The binder covers a patch of β-strands and adjoining loops on large ribosomal subunit protein bL21 from Gammaproteobacteria, a surface that mixes nonpolar, polar and charged side chains. All structures and outcomes here are computed rather than measured, and real binding may differ.

Target sequence: MYAVFESGGKQHRVVPGETLTLERLDAPIGSDVSFDSVLMVKDQEKDKVSVGTPYLANCKVNARVVSHSRQPKITVIKFKRRKNYLRRKGHRQHTTLVEITSIEQKGK

Starting design, a 92-residue minibinder: DEEMSAEEIMIEIDIMEAMLERIIKVAKKSKKPDAKELERMAKNLQKRLRALKNRVKAAKSDDDLAELNEQLDILQDLFDAIMAFYAKFLKQ

In silico complex, binder last:
Amino acid sequence: MYAVFESGGKQHRVVPGETLTLERLDAPIGSDVSFDSVLMVKDQEKDKVSVGTPYLANCKVNARVVSHSRQPKITVIKFKRRKNYLRRKGHRQHTTLVEITSIEQKGK
Amino acid sequence: DEEMSAEEIMIEIDIMEAMLERIIKVAKKSKKPDAKELERMAKNLQKRLRALKNRVKAAKSDDDLAELNEQLDILQDLFDAIMAFYAKFLKQ
């Protein structure tokens, strides 16, 4: 079973037990967080797939915050050697590492 | 498996967009119960593909392309799920 959810303007495909790096979440290390912007869930064992319009109303991806870090996502911009080009664009990306604990799918 | 170039990513997006446009046209003409849901699924994926397409056009490095390849792979999963729904829809 896997789910696809949206966070930080990106899609994330996850299974329970997986660690995932997201845009910074405002939550303490060790706390539980839930994502309800679930785009799809696929149960490969039952050959069942659900697709949202855009989100599945009865689905959540549960996770636990592992750590926060500051990491530039922009390894690319170093190909530009113009000294004055990037002064206003040099902000570091703030990220949160989470562990996916479960995928909830509540039927009606 | 292999990382696609920006041009290859654009081709894959164009293929998916063309099929989604056809699905939308079929859904709009249909009175079947799932027609509205199918239309919404296809339109929502079209929006995500257009956003990805714009990011591909703006990409400047190999690291950008790696992320865009991952996003394409995930959107292909959504596309495959919609195609499965569409196949069942046609048999109704």

Binder helix 2 lies against target Glu6, Leu39, Val51, Thr53 and Pro54. Helix 3 follows target Lys10 to Arg13 and reaches Tyr2, Val4, Leu39 and Met40. Every mutation is in the binder, and each mutant is compared with its parent, the best design so far.

## Mutant 1

With p.Ile15Arg and p.Gln46Ile, computed binding goes up sharply. Neither position, in helices 1 and 2 respectively, holds a steady target contact before or after. Elsewhere, binder Gln71 gains packing against target Lys10, and binder Asp77 against target Arg13, but this hardly explains so large a change. This mutant becomes the parent.

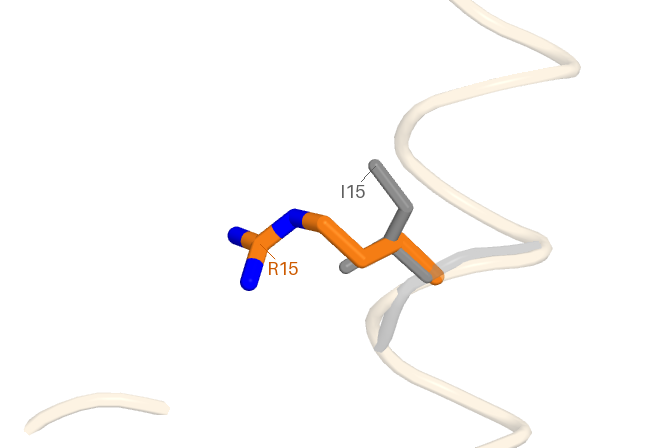
The p.Ile15Arg site, old binder overlaid on the new pose, with the old side chain gray and the new orange; target residues, blue in close-ups, are too distant to appear. The close-ups each come from a single predicted structure, whose polar contacts are dashed; the text follows the consensus of the predictions, so the two can differ.

## Mutant 2

The pair p.Met41Gln and p.Asp73Ser is predicted to be tolerated, without clear benefit. Gln41 keeps methionine's contact with target Val51 and adds Thr53. Ser73 replaces a salt bridge to target Arg13 with backbone and side-chain hydrogen bonds. The parent stays.

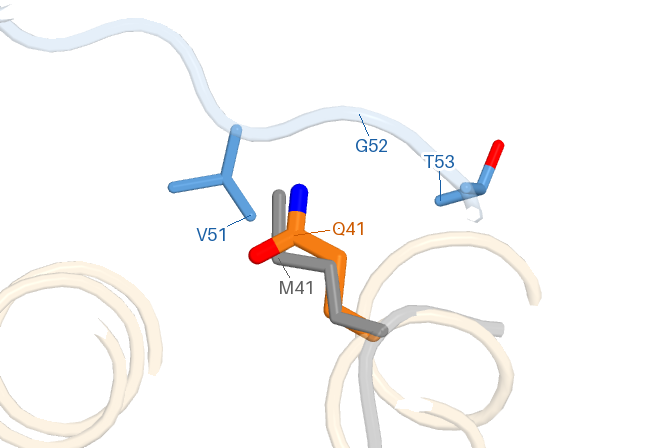
The p.Met41Gln site with target Val51, Gly52 and Thr53.

## Mutant 3

Combining p.Asp1Glu with p.Gln71Arg is predicted to impair binding. Position 1 has no steady target contact. Gln71 hydrogen-bonds to the backbone of target Gln11, whereas arginine only grazes target Gly9 and Lys10, and the binder shifts. Losing the amide's bond is a plausible cause.

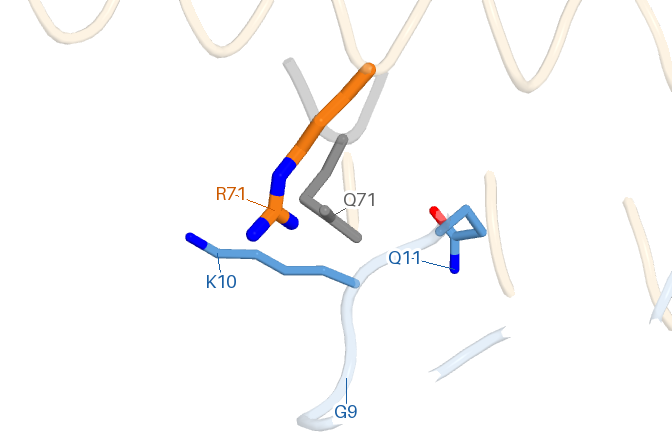
The p.Gln71Arg site with target Gly9, Lys10 and Gln11.

## Mutant 4

The mutant carrying p.Gln71Leu and p.Asp77Met is predicted to bind worse. Leu71 rests against target Lys10 and Gln11 without the hydrogen bond. Met77 still touches target Tyr2 and Arg13 but cannot form aspartate's respective hydrogen bond and salt bridge. The pose moves, and binder Asp73 also loses its salt bridge. Nonpolar packing seems a poor substitute for these polar pairings.

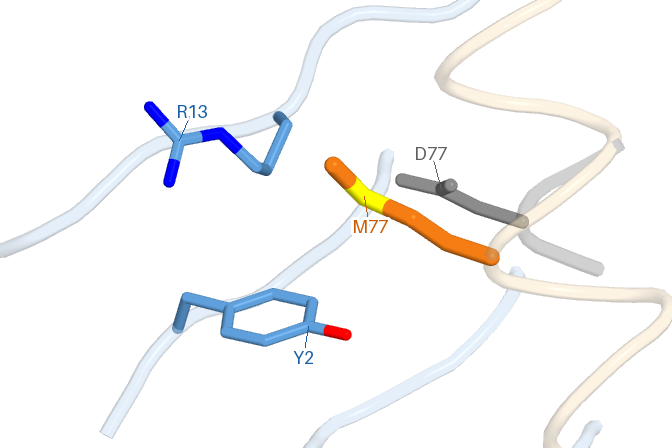
The p.Asp77Met site with target Tyr2 and Arg13.

## Mutant 5

Computed binding goes down steeply with p.Glu37Asp and p.Leu78Gln. Either acid at position 37 merely brushes target Thr53. Leu78 sits on target Val4, Leu39 and Met40; glutamine keeps only Met40 and hydrogen-bonds to target Gln11. The salt bridge from binder Arg48 to target Glu6 also disappears. A polar amide probably suits this hydrophobic patch poorly.

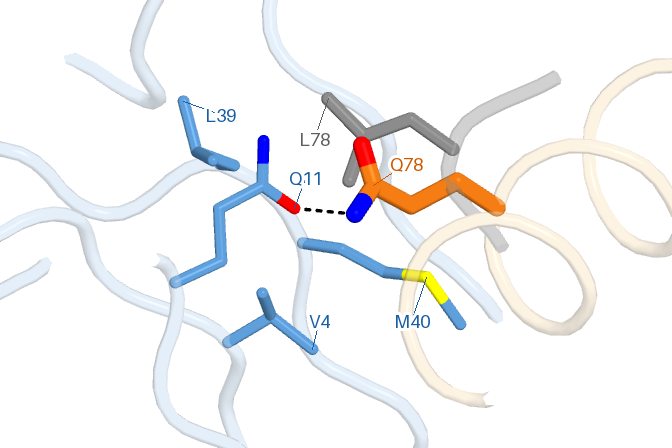
The p.Leu78Gln site with target Val4, Gln11, Leu39 and Met40.

## Mutant 6

Together, p.Glu3Leu and p.Leu75Thr leave computed binding about level. Position 3 stays off the interface. Threonine's hydroxyl allows a hydrogen bond to target Gln11 in place of leucine's packing, suggesting that this polar partner accepts either kind of contact. Neither mutation is kept.

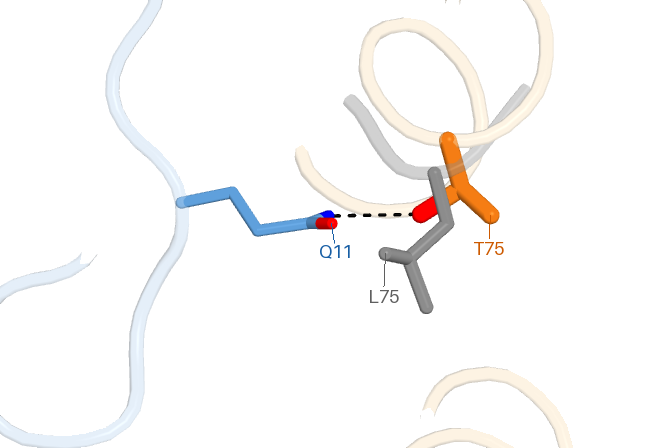
The p.Leu75Thr site with target Gln11.

## Mutant 7

Introducing p.Glu37Leu and p.Gln71Met is predicted to destabilize the complex. Position 37 still only skims target Thr53. Met71 loses contact with target Lys10 and Gln11, and the pose changes. As with arginine and leucine, the missing hydrogen bond to the target backbone may be responsible.

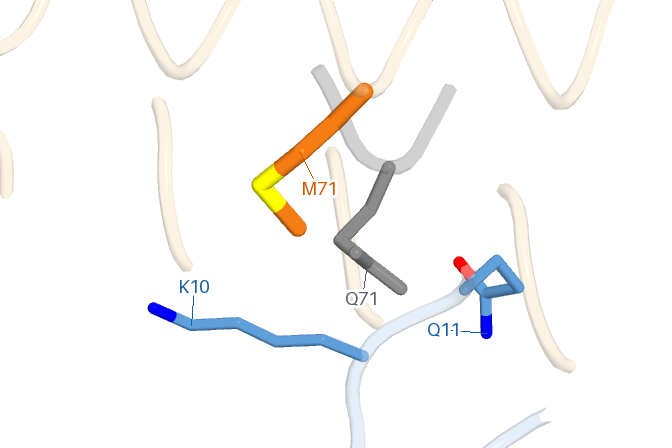
The p.Gln71Met site with target Lys10 and Gln11.

## Mutant 8

The mutations p.Asp63Asn and p.Ile74Leu are predicted to be severely damaging. In the parent, Asp63 touches target Lys89, while Ile74 nestles among target Val4, Gln11, His12 and Arg13. The mutant cannot be placed reliably, so its contacts are unknown. Isoleucine's β-branched shape may matter, although the lost charge at position 63 could contribute.

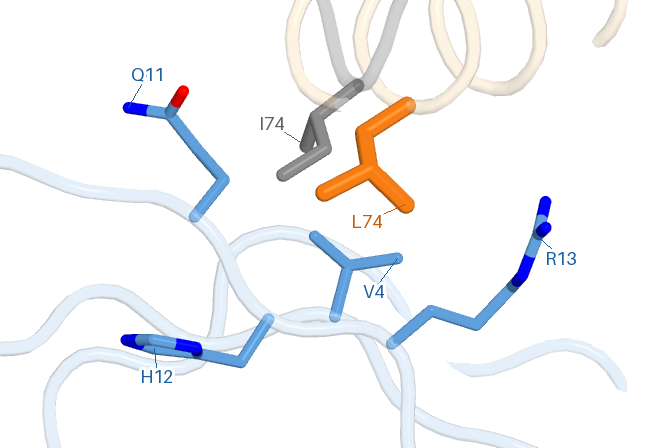
The p.Ile74Leu site with target Val4, Gln11, His12 and Arg13.

## Mutant 9

With p.Gln71Thr and p.Leu78Gln, the design is predicted to bind far worse. No dependable arrangement of the complex emerges. Threonine may be too short to reach the backbone of target Gln11, while glutamine again replaces a leucine that covers nonpolar surface.

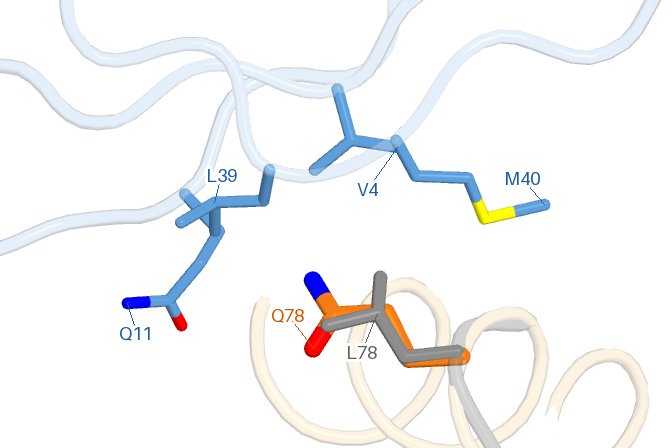
The p.Leu78Gln site, overlaid on the parent's pose, with target Val4, Gln11, Leu39 and Met40.

## Mutant 10

Pairing p.Leu75Tyr with p.Leu78Gly is predicted to impair binding greatly. The binder's placement is uncertain. Glycine removes the side chain covering target Val4, Leu39 and Met40 and may weaken the helix, while tyrosine adds bulk where leucine meets target Gln11. Their effects cannot be separated.

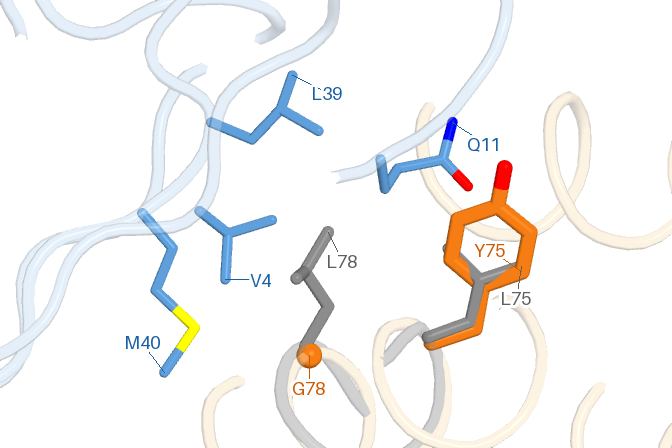
The p.Leu78Gly and p.Leu75Tyr sites, overlaid on the parent's pose, with target Val4, Gln11, Leu39 and Met40.

## Mutant 11

After p.Asp63Glu and p.Ala81Gln, computed binding goes down. Glu63 loses the contact with target Lys89. Gln81 keeps alanine's contact with target Met40 and adds Val49, but the binder shifts. A larger, polar side chain may fit awkwardly against these nonpolar residues.

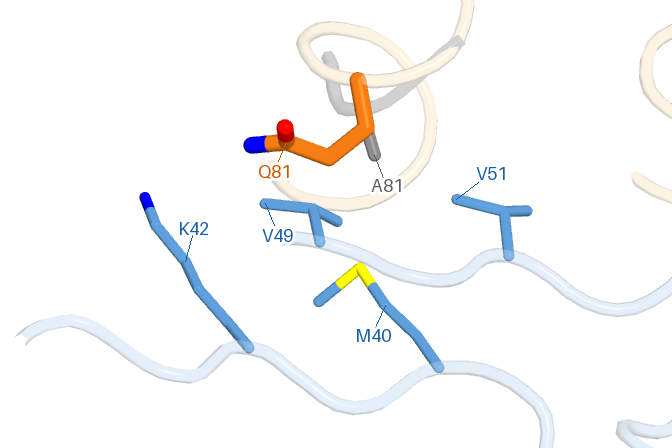
The p.Ala81Gln site with target Met40, Lys42, Val49 and Val51.

## Mutant 12

The combination of p.Asn44Leu and p.Glu67Ala is predicted to destabilize the complex strongly. In an altered pose, Leu44 adds target Thr53 to asparagine's contact with Pro54. Ala67 gives up packing and a salt bridge with target Lys10, a loss that may outweigh the added contact.

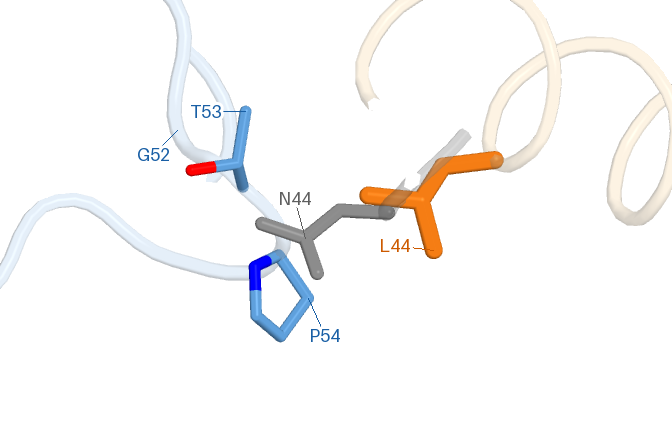
The p.Asn44Leu site with target Gly52, Thr53 and Pro54.

## Mutant 13

Together, p.Val56Ala and p.Asp73Ser are predicted to be advantageous. Position 56 has no steady target contact in either form. Ser73 again trades the salt bridge to target Arg13 for hydrogen bonds. The pose shifts and some packing is lost, including that of binder Leu78 on target Val4, so the contacts do not readily explain the gain. Because Ser73 also occurs in the neutral mutant 2, it cannot take sole credit. Both mutations pass into the new parent.

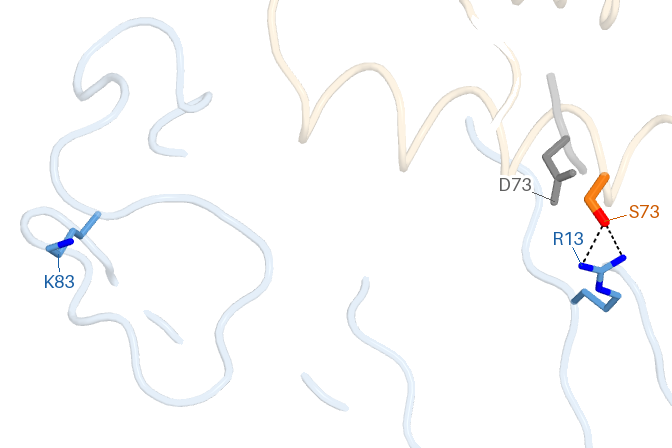
The p.Asp73Ser site with target Arg13 and Lys83.

## Mutant 14

The mutant bearing p.Asn44Phe and p.Asp77Tyr is predicted to bind much worse. Position 44 still touches target Pro54. Tyr77 lies against target Tyr2 and Arg13 without aspartate's hydrogen bond or salt bridge, and binder Ser73 and Ile74 lose their hold on that arginine. As with methionine here, removing the carboxylate appears to unsettle a wider polar network.

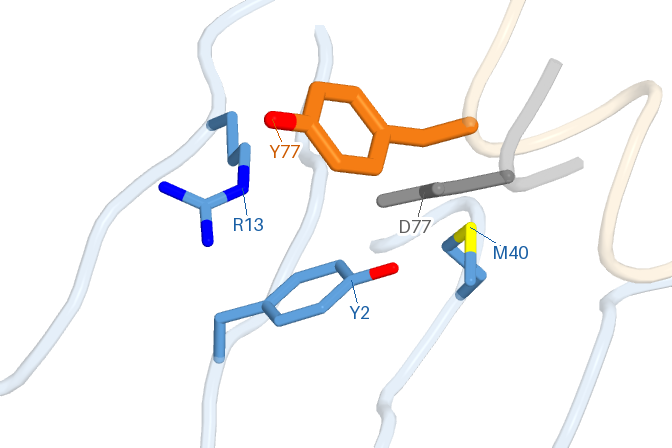
The p.Asp77Tyr site with target Tyr2, Arg13 and Met40.

## Mutant 15

With p.Met41Gln and p.Glu70Tyr, computed binding goes down. Gln41 again touches target Val51 and Thr53, and Tyr70, unlike glutamate, hydrogen-bonds to the backbone of target Arg13. However, the binder moves, losing the salt bridge from Glu67 to target Lys10 and the packing of Leu75 on target Gln11. The new bond may not repay those losses.

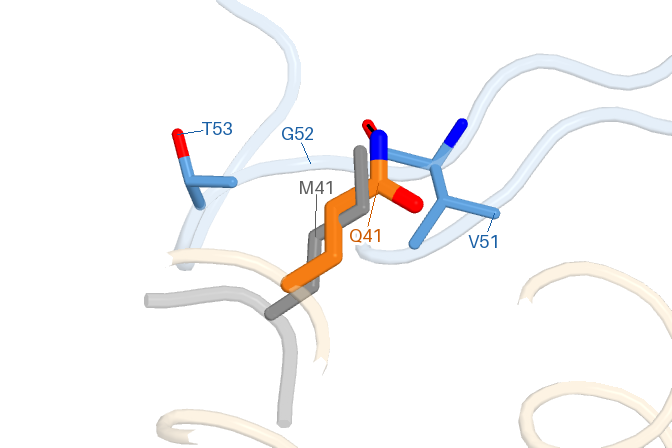
The p.Met41Gln site with target Val51, Gly52 and Thr53.

## Mutant 16

The pair p.Leu75Tyr and p.Leu78Ile is predicted to be highly damaging. Tyr75 keeps contact with target Gln11 and adds a hydrogen bond to it. Ile78 retains target Met40 but loses Leu39. Hydrophobicity without leucine's shape may be insufficient, although tyrosine could share the blame.

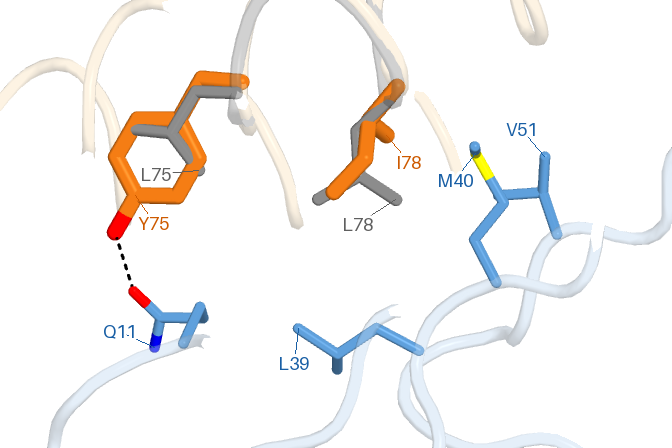
The p.Leu78Ile and p.Leu75Tyr sites with target Gln11, Leu39, Met40 and Val51.

## Mutant 17

Introducing p.Met10Ile and p.Arg40Ile leaves computed binding essentially unchanged. Position 10 remains outside the interface. Ile40 leans on target Thr53 as arginine does, suggesting that this contact needs no charge. The parent is retained.

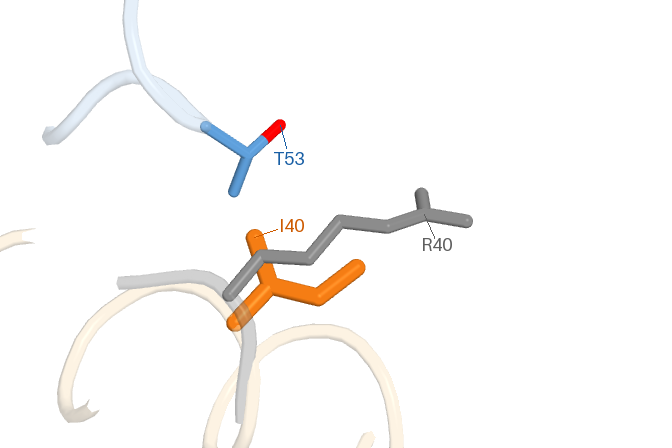
The p.Arg40Ile site with target Thr53.

## What the predictions favor

The best design overall is mutant 13, which carries p.Ile15Arg, p.Gln46Ile, p.Val56Ala and p.Asp73Ser and is predicted to bind far better than the starting design.

Final sequence: DEEMSAEEIMIEIDRMEAMLERIIKVAKKSKKPDAKELERMAKNLIKRLRALKNRAKAAKSDDDLAELNEQLSILQDLFDAIMAFYAKFLKQ

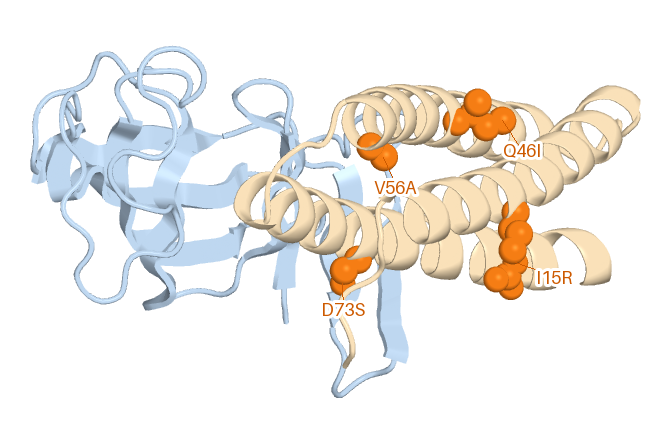
The final complex, target pale blue and binder pale orange, with side chains that differ from the start as orange spheres.

Because the mutations come in pairs, preferences at single positions are inferences. The predictions favor an interface carried by binder helix 3, with closely fitted nonpolar side chains: Ile74 against target Val4 and Gln11 to Arg13, Leu78 against target Leu39 and Met40, and a small Ala81 beside target Met40 and Val49.

Around these, they favor matched polar groups: Glu67 for target Lys10, Gln71 for the backbone of target Gln11, and Asp77 for target Tyr2 and Arg13, with Ser73 also bonding to that arginine. Helix 2 adds packing and the salt bridge from Arg48 to target Glu6. Binder positions 40 and 75 appear to tolerate isoleucine and threonine respectively, and positions outside the interface can matter greatly.

The predictions disfavor replacing the polar groups at binder positions 67, 71 and 77 with nonpolar or aromatic ones, putting arginine at 71, changing the branching at 74 or 78, and placing glutamine or glycine at 78.